User: My target is an HD domain-containing protein: MNIQSLTKFTAAIELASAAHQSQVRKGNGMPYISHPYMVGILLMDAGCHEDVVIAGILHDVIEDTSCTEKDIEDKFGKIVLNLVQGSSEPDKSASWEERKKHTISFIEQEATVEVCQIACADKLHNVHSLKQDMKKQGEAVWKHFNRGKDQQRWYYYSLVEALRKKVSGFSLYVQLEKEVAEVFESQRT

My starting minibinder is: SGLTPAERQKELEKMLLYAMVVSLIEWVKRARAEAKPGDEPMAKKIRKLKQFIRELLAIALEVDKAFGQALTALVEAEIPPGKEDQ

Modelled complex:
Amino acid sequence: MNIQSLTKFTAAIELASAAHQSQVRKGNGMPYISHPYMVGILLMDAGCHEDVVIAGILHDVIEDTSCTEKDIEDKFGKIVLNLVQGSSEPDKSASWEERKKHTISFIEQEATVEVCQIACADKLHNVHSLKQDMKKQGEAVWKHFNRGKDQQRWYYYSLVEALRKKVSGFSLYVQLEKEVAEVFESQRT
Amino acid sequence: SGLTPAERQKELEKMLLYAMVVSLIEWVKRARAEAKPGDEPMAKKIRKLKQFIRELLAIALEVDKAFGQALTALVEAEIPPGKEDQ
């Protein structure tokens, strides 16, 4: 057991907890921290490197909170910072469509395997949560999102296609592909 | 050098779950301390936190039954039933 790894995991959990303490998830109102914690568990269970697990737990702290890039680098080093940056959208003022097209292009052309692993865990947790929320709310679940089911379908299928080129053999990718089909099962056009 | 890769993975996962549950216990305690009489939004927040703790405990039990049972006992000792349940 590596004591340094224990210290970094605890630090990541504490930082994410502090950074997200006031947020709730769309769709089901769960405390937002449930999302980065589950992303970390999914990545750990999939056997990803500890830096990938830590970056997964922290993937939204810069984008969504007052946590800074310096905070991440000082505590976790540059590798973790780079993975968190690769998981963040660079221009928050752009339209939803522009941000998602940028994300898809980045995954296709620039993202490392490790960034793709984090994306798999992130989107798997999101789509699984959506599947469970649909069981309770039916199609009304879509009213919680800025964009409707058709635009979400486009985004998720585009992500699955982009990720396949980088991580098609990765266990969380395989699960993601399956659950996306289960949620959006309709003819792709 | 005494742990296989699989045993090391299991120990790391248990430690991750432990740290997560401990952090959430502190959130519940803090929320209870801040709650005012009749504060339904805070009561709802506490109930949602406890729901997520139960989800993590279920995962912990799947990983290692004895660990999950010990973690469940810790949660019960640290956050006994409260007014948010009434």

Where do they meet?

Expert: Binder helix 1 lies on a largely hydrophobic, helical patch formed by target F9, I13, Y37, I41 and M44. Binder helix 2 covers target S34, M38 and the loop residues M30 and P31. All structures and binding effects here are computed, not measured, and reflect how a structure predictor judges the interface.

User: Binder Q51 rests on target M30. Evaluate Q51E: better binder, worse binder, or equivalent?

Expert: Equivalent, by prediction. Glutamate keeps the M30 contact, and the starting design remains the current lead.

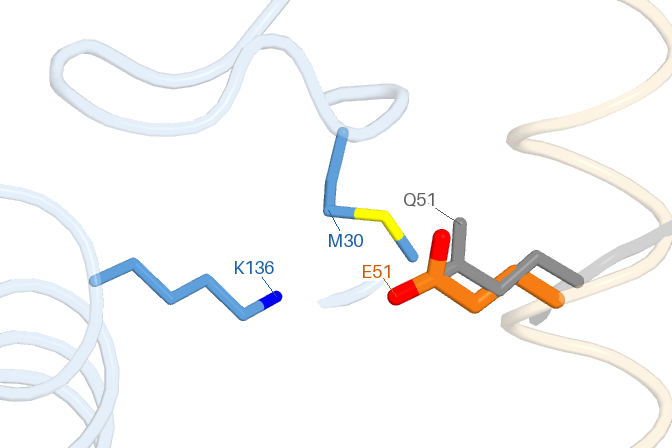
Q51E near target M30 and K136, with the old side chain gray, the new one orange and target residues blue. Dashes in these pictures mark polar contacts in a single prediction; the text counts only contacts that most of the models share.

User: Binder K45 grazes target Q21, while K48 touches target M30 and P31 and hydrogen-bonds to the N28 backbone. Would K45Y+K48G hurt the grip?

Expert: No, it is predicted to improve it greatly, making this design the current lead. Y45 lies against target V24 and P31, while G48 gives up the hydrogen bond and most contact. The ring plausibly suits that nonpolar loop surface, though this design alone cannot separate the replacements.

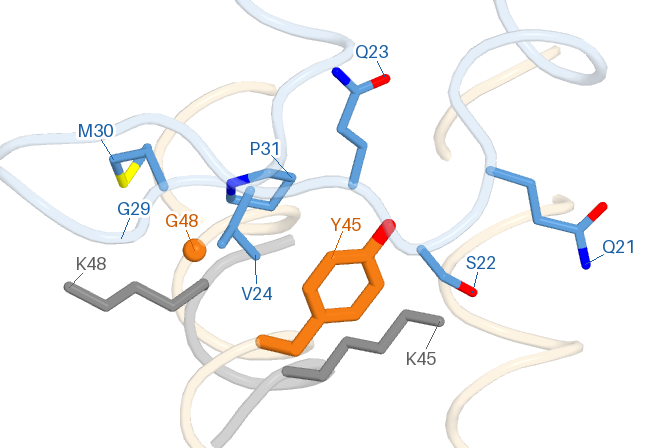
K45Y+K48G beside target Q21, V24, M30 and P31.

User: Binder L49 sits on target P31. Would ordering L49K give me a better binder?

Expert: No, a far worse one is predicted. K49 touches target P31 and I33, probably placing a charge in nonpolar surroundings without a partner.

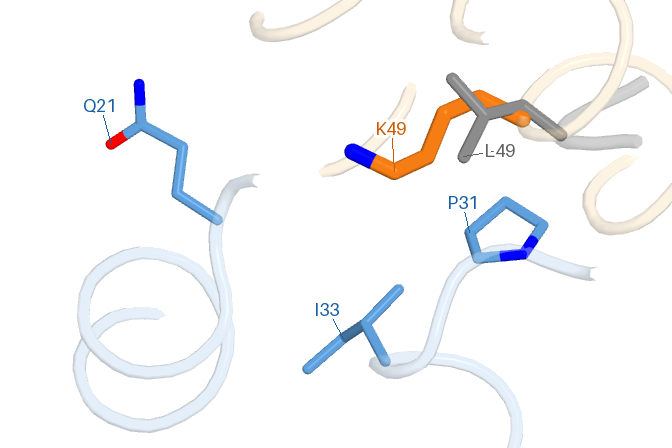
L49K with target Q21, P31 and I33.

User: How does L49I rate at that same P31 contact: better, worse or equivalent?

Expert: Equivalent in the model, so L49 stays. Isoleucine preserves both the contact and its hydrophobic character.

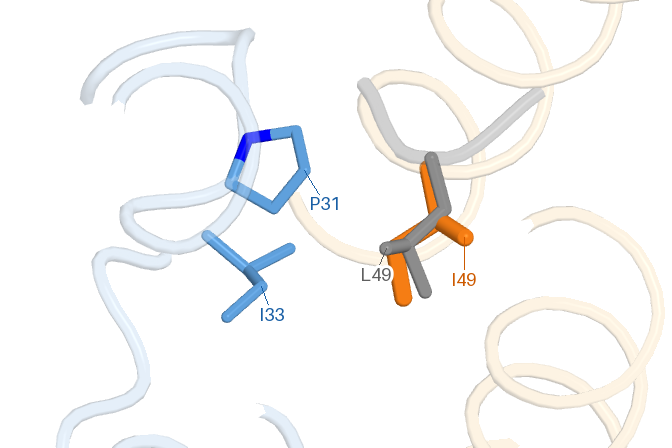
L49I beside target P31 and I33.

User: On helix 1, L16 touches target F9, I41 and M44, and M20 touches target I13, Y37 and I41. Would L16Y+M20A weaken binding?

Expert: Yes, predicted binding weakens. Y16 adds target I13, G40 and I57 and a hydrogen bond to the Y37 backbone, but A20 retains only Y37. Either a gap left by alanine or the cost of burying tyrosine's hydroxyl could be responsible.

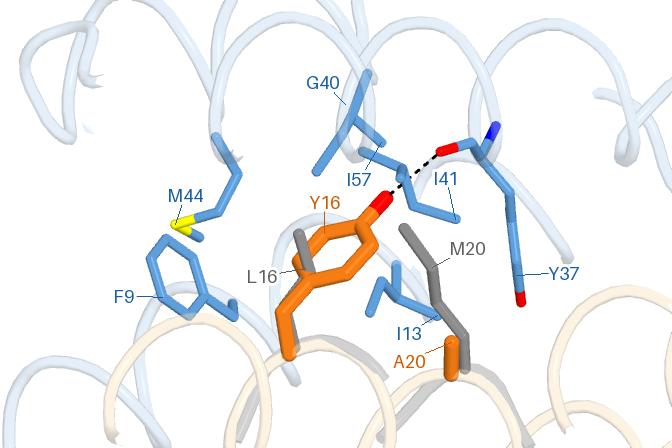
L16Y+M20A among target F9, I13, Y37, I41 and M44.

User: Binder R8 just brushes target N2, and L24 leans on target Y37. Would R8W+L24Y be a better one to order?

Expert: No, it is predicted to be far worse. The model cannot place this binder reliably, so contacts offer no explanation and neither replacement can be singled out.

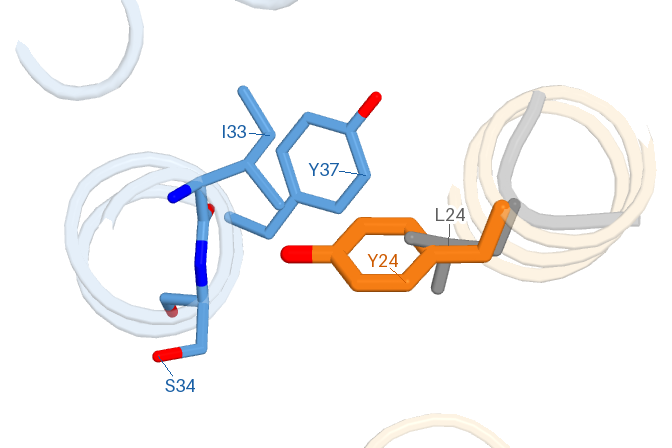
L24Y laid onto the earlier design's pose, near target I33, S34 and Y37.

User: F52 on helix 2 covers target S34, Y37 and M38. Is F52Q better, worse or equivalent?

Expert: Worse, as computed. Q52 hydrogen-bonds to the S34 backbone but loses Y37 and M38. The polar contact apparently cannot make up for the ring's broad hydrophobic coverage.

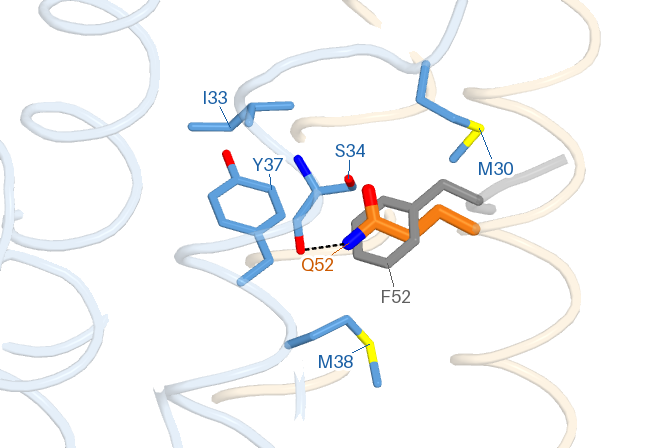
F52Q facing target S34, Y37 and M38.

User: Further along that helix, I59 meets target M38 and I41. Would I59W loosen the grip?

Expert: No, binding is expected to hold steady. W59 keeps both contacts and reaches target D45 without evident benefit, so I59 stays.

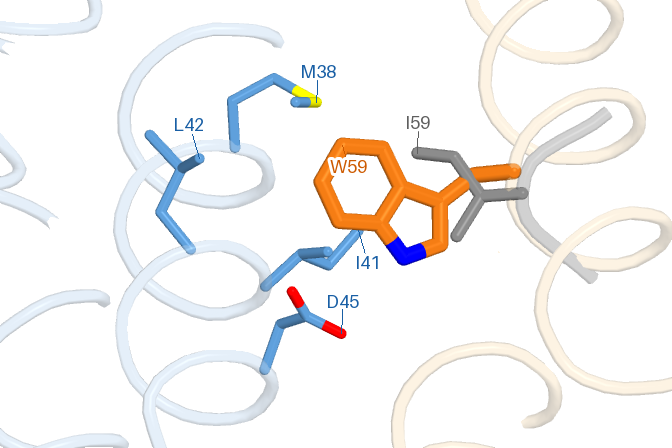
I59W near target M38, I41 and D45.

User: Back at binder M20, against target I13, Y37 and I41, would ordering M20W improve on what I have?

Expert: No, predicted binding is far worse. W20 adds target F9 and I57, but binder L16 and L17 both lose target I41. The bulky ring may disturb how its neighbors sit.

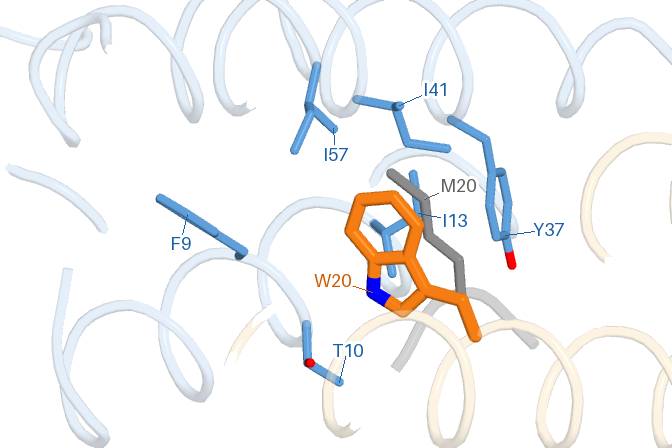
M20W among target F9, I13, Y37, I41 and I57.

User: Binder M20 and F52 both touch target Y37. Evaluate M20Y+F52L.

Expert: A worse binder, by prediction. Y20 gains target I57 and a hydrogen bond to the Y37 backbone, while L52 loses Y37 and M38. That loss echoes F52Q, although crowding at position 20 could also contribute.

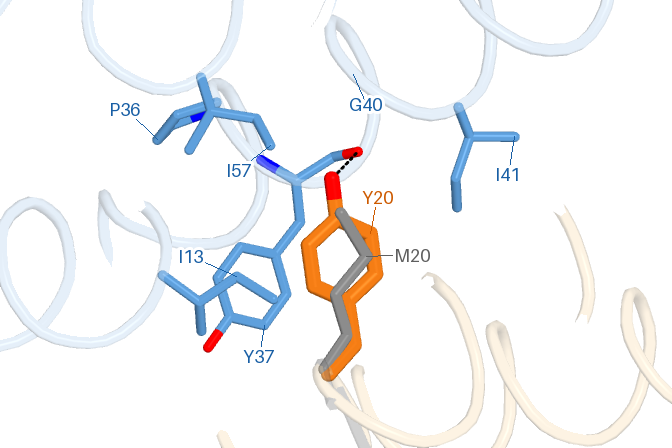
M20Y with target I13, Y37, I41 and I57.

User: Q9 on helix 1 hydrogen-bonds to the backbone of target M44. Would Q9Y+M20I, which also revisits that hydrophobic site, hurt binding?

Expert: No, modelled binding holds steady, and neither replacement is kept. Y9 retains the hydrogen bond, adds another to the target C48 backbone and lies against M44, G47 and C48. I20 keeps methionine's partners, target I13, Y37 and I41, suggesting that a similarly sized hydrophobic residue fits.

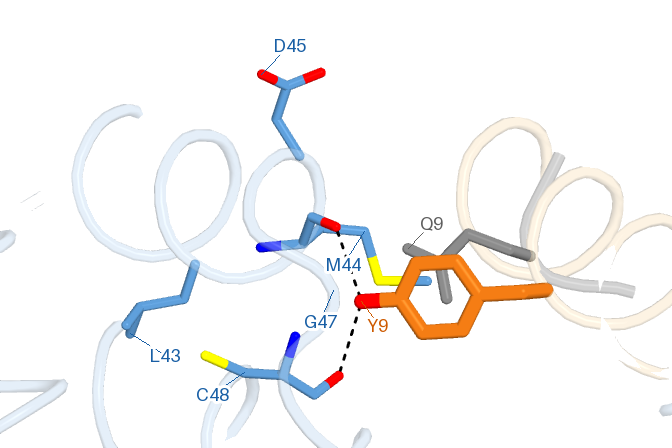
Q9Y beside target M44, G47 and C48.

User: Binder L12 and L16 share target F9 and M44, and L16 also meets I41. Would ordering L12I+L16F get me a better binder?

Expert: No, an equivalent one is predicted, so both leucines stay. I12 trades target F9 for M1, and F16 adds target I13, G40, V53 and I57. Binder L17 and I59 lose target I41, which may offset those gains.

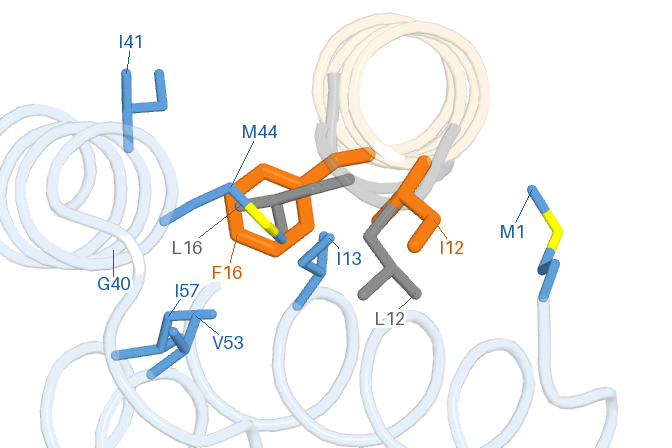
L12I+L16F among target M1, I13, I41, M44, V53 and I57.

User: Binder G48 hardly reaches target M30 and P31. Is the reversal G48K better, worse or equivalent?

Expert: Equivalent in the prediction, so G48 stays. Lysine recovers its contacts with both residues and its hydrogen bond to the target N28 backbone. Since either residue serves here, the earlier large gain traces to K45Y.

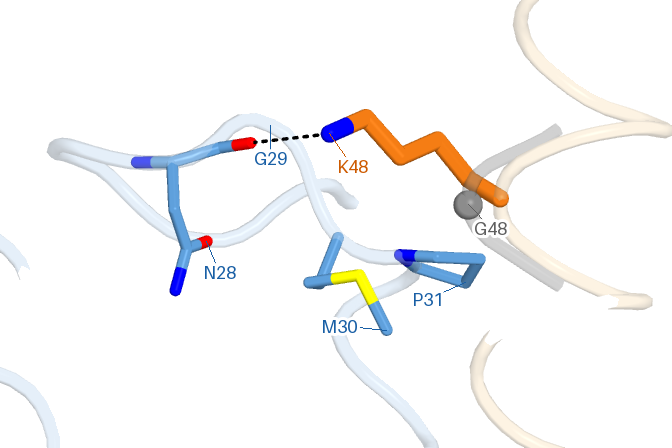
G48K along target N28, G29, M30 and P31.

User: In the current lead, W27 on helix 1 rests on target Q21. Would W27Q hurt the grip?

Expert: No, it is predicted to improve it, and this design becomes the current lead. Q27 hydrogen-bonds to target S17 and Y37. A smaller, polar amide likely matches those hydroxyl groups better than tryptophan does.

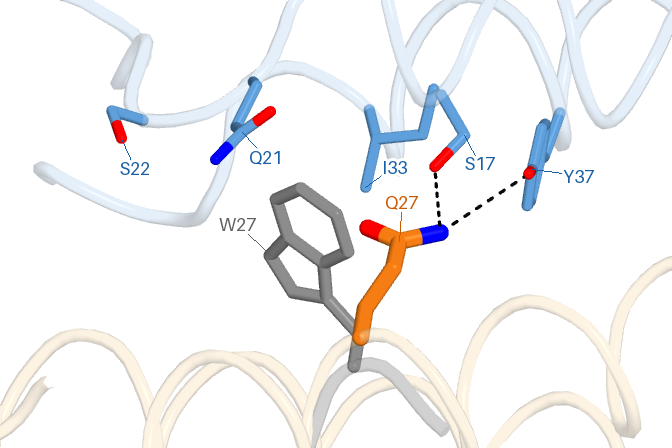
W27Q near target S17, Q21 and Y37.

User: Binder L12 now touches only target M44. Would ordering L12H give me a better binder?

Expert: No, an equivalent one is expected, so L12 stays. Histidine still meets M44, suggesting that this position tolerates some polarity.

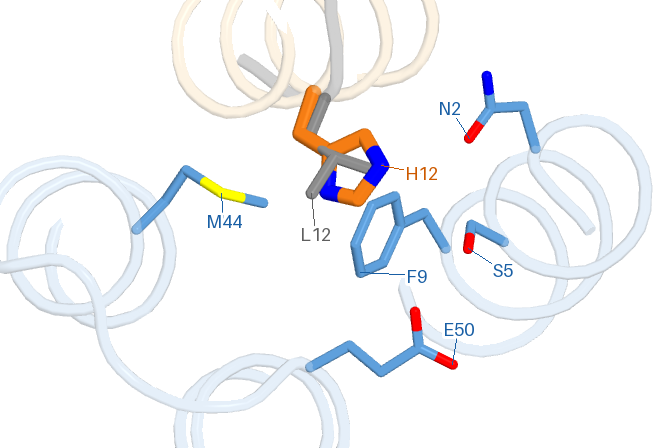
L12H with target S5, F9 and M44.

User: Binder L49 still sits on target P31. With Q27 in place, is L49K better, worse or equivalent?

Expert: Far worse again, by prediction. K49 keeps P31, but binder Y45 loses its contact and backbone hydrogen bond with target S22. The repeated penalty supports the idea that lysine's charge is poorly accommodated here.

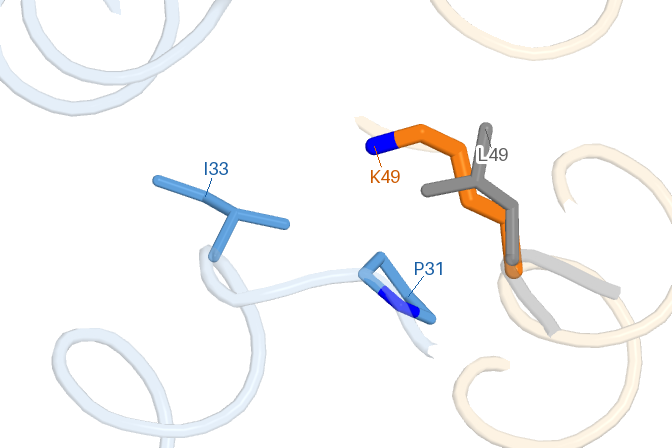
L49K in the Q27 design, beside target P31 and I33.

User: Which design ranks highest overall?

Expert: K45Y+K48G+W27Q has a confidently modelled interface and is predicted to bind far better than the start: SGLTPAERQKELEKMLLYAMVVSLIEQVKRARAEAKPGDEPMAKYIRGLKQFIRELLAIALEVDKAFGQALTALVEAEIPPGKEDQ

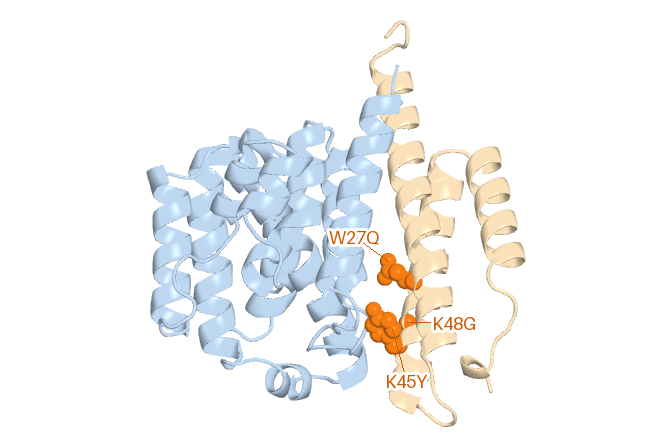
The whole complex, with the target pale blue, the binder pale orange and side chains that differ from the start as orange spheres.

User: What does this target want from a binder?

Expert: The predictions favor a hydrophobic center, with binder L16 and a medium-sized residue such as M20 covering target F9, I13, Y37, I41 and M44, and the F52 ring across target S34, Y37 and M38. At the target loop around P31, they favor tyrosine at binder position 45 and leucine or isoleucine at 49. At 27, they favor glutamine, which can hydrogen-bond to target S17 and Y37.

Binder positions 9, 12, 48, 51 and 59 appear tolerant of the replacements tried. The predictions argue against lysine at 49, tryptophan at 20 and glutamine at 52, and against the pairs L16Y+M20A, M20Y+F52L and R8W+L24Y. Extra contacts alone often bring no predicted gain, so match each side chain's size and polarity to the surface it faces.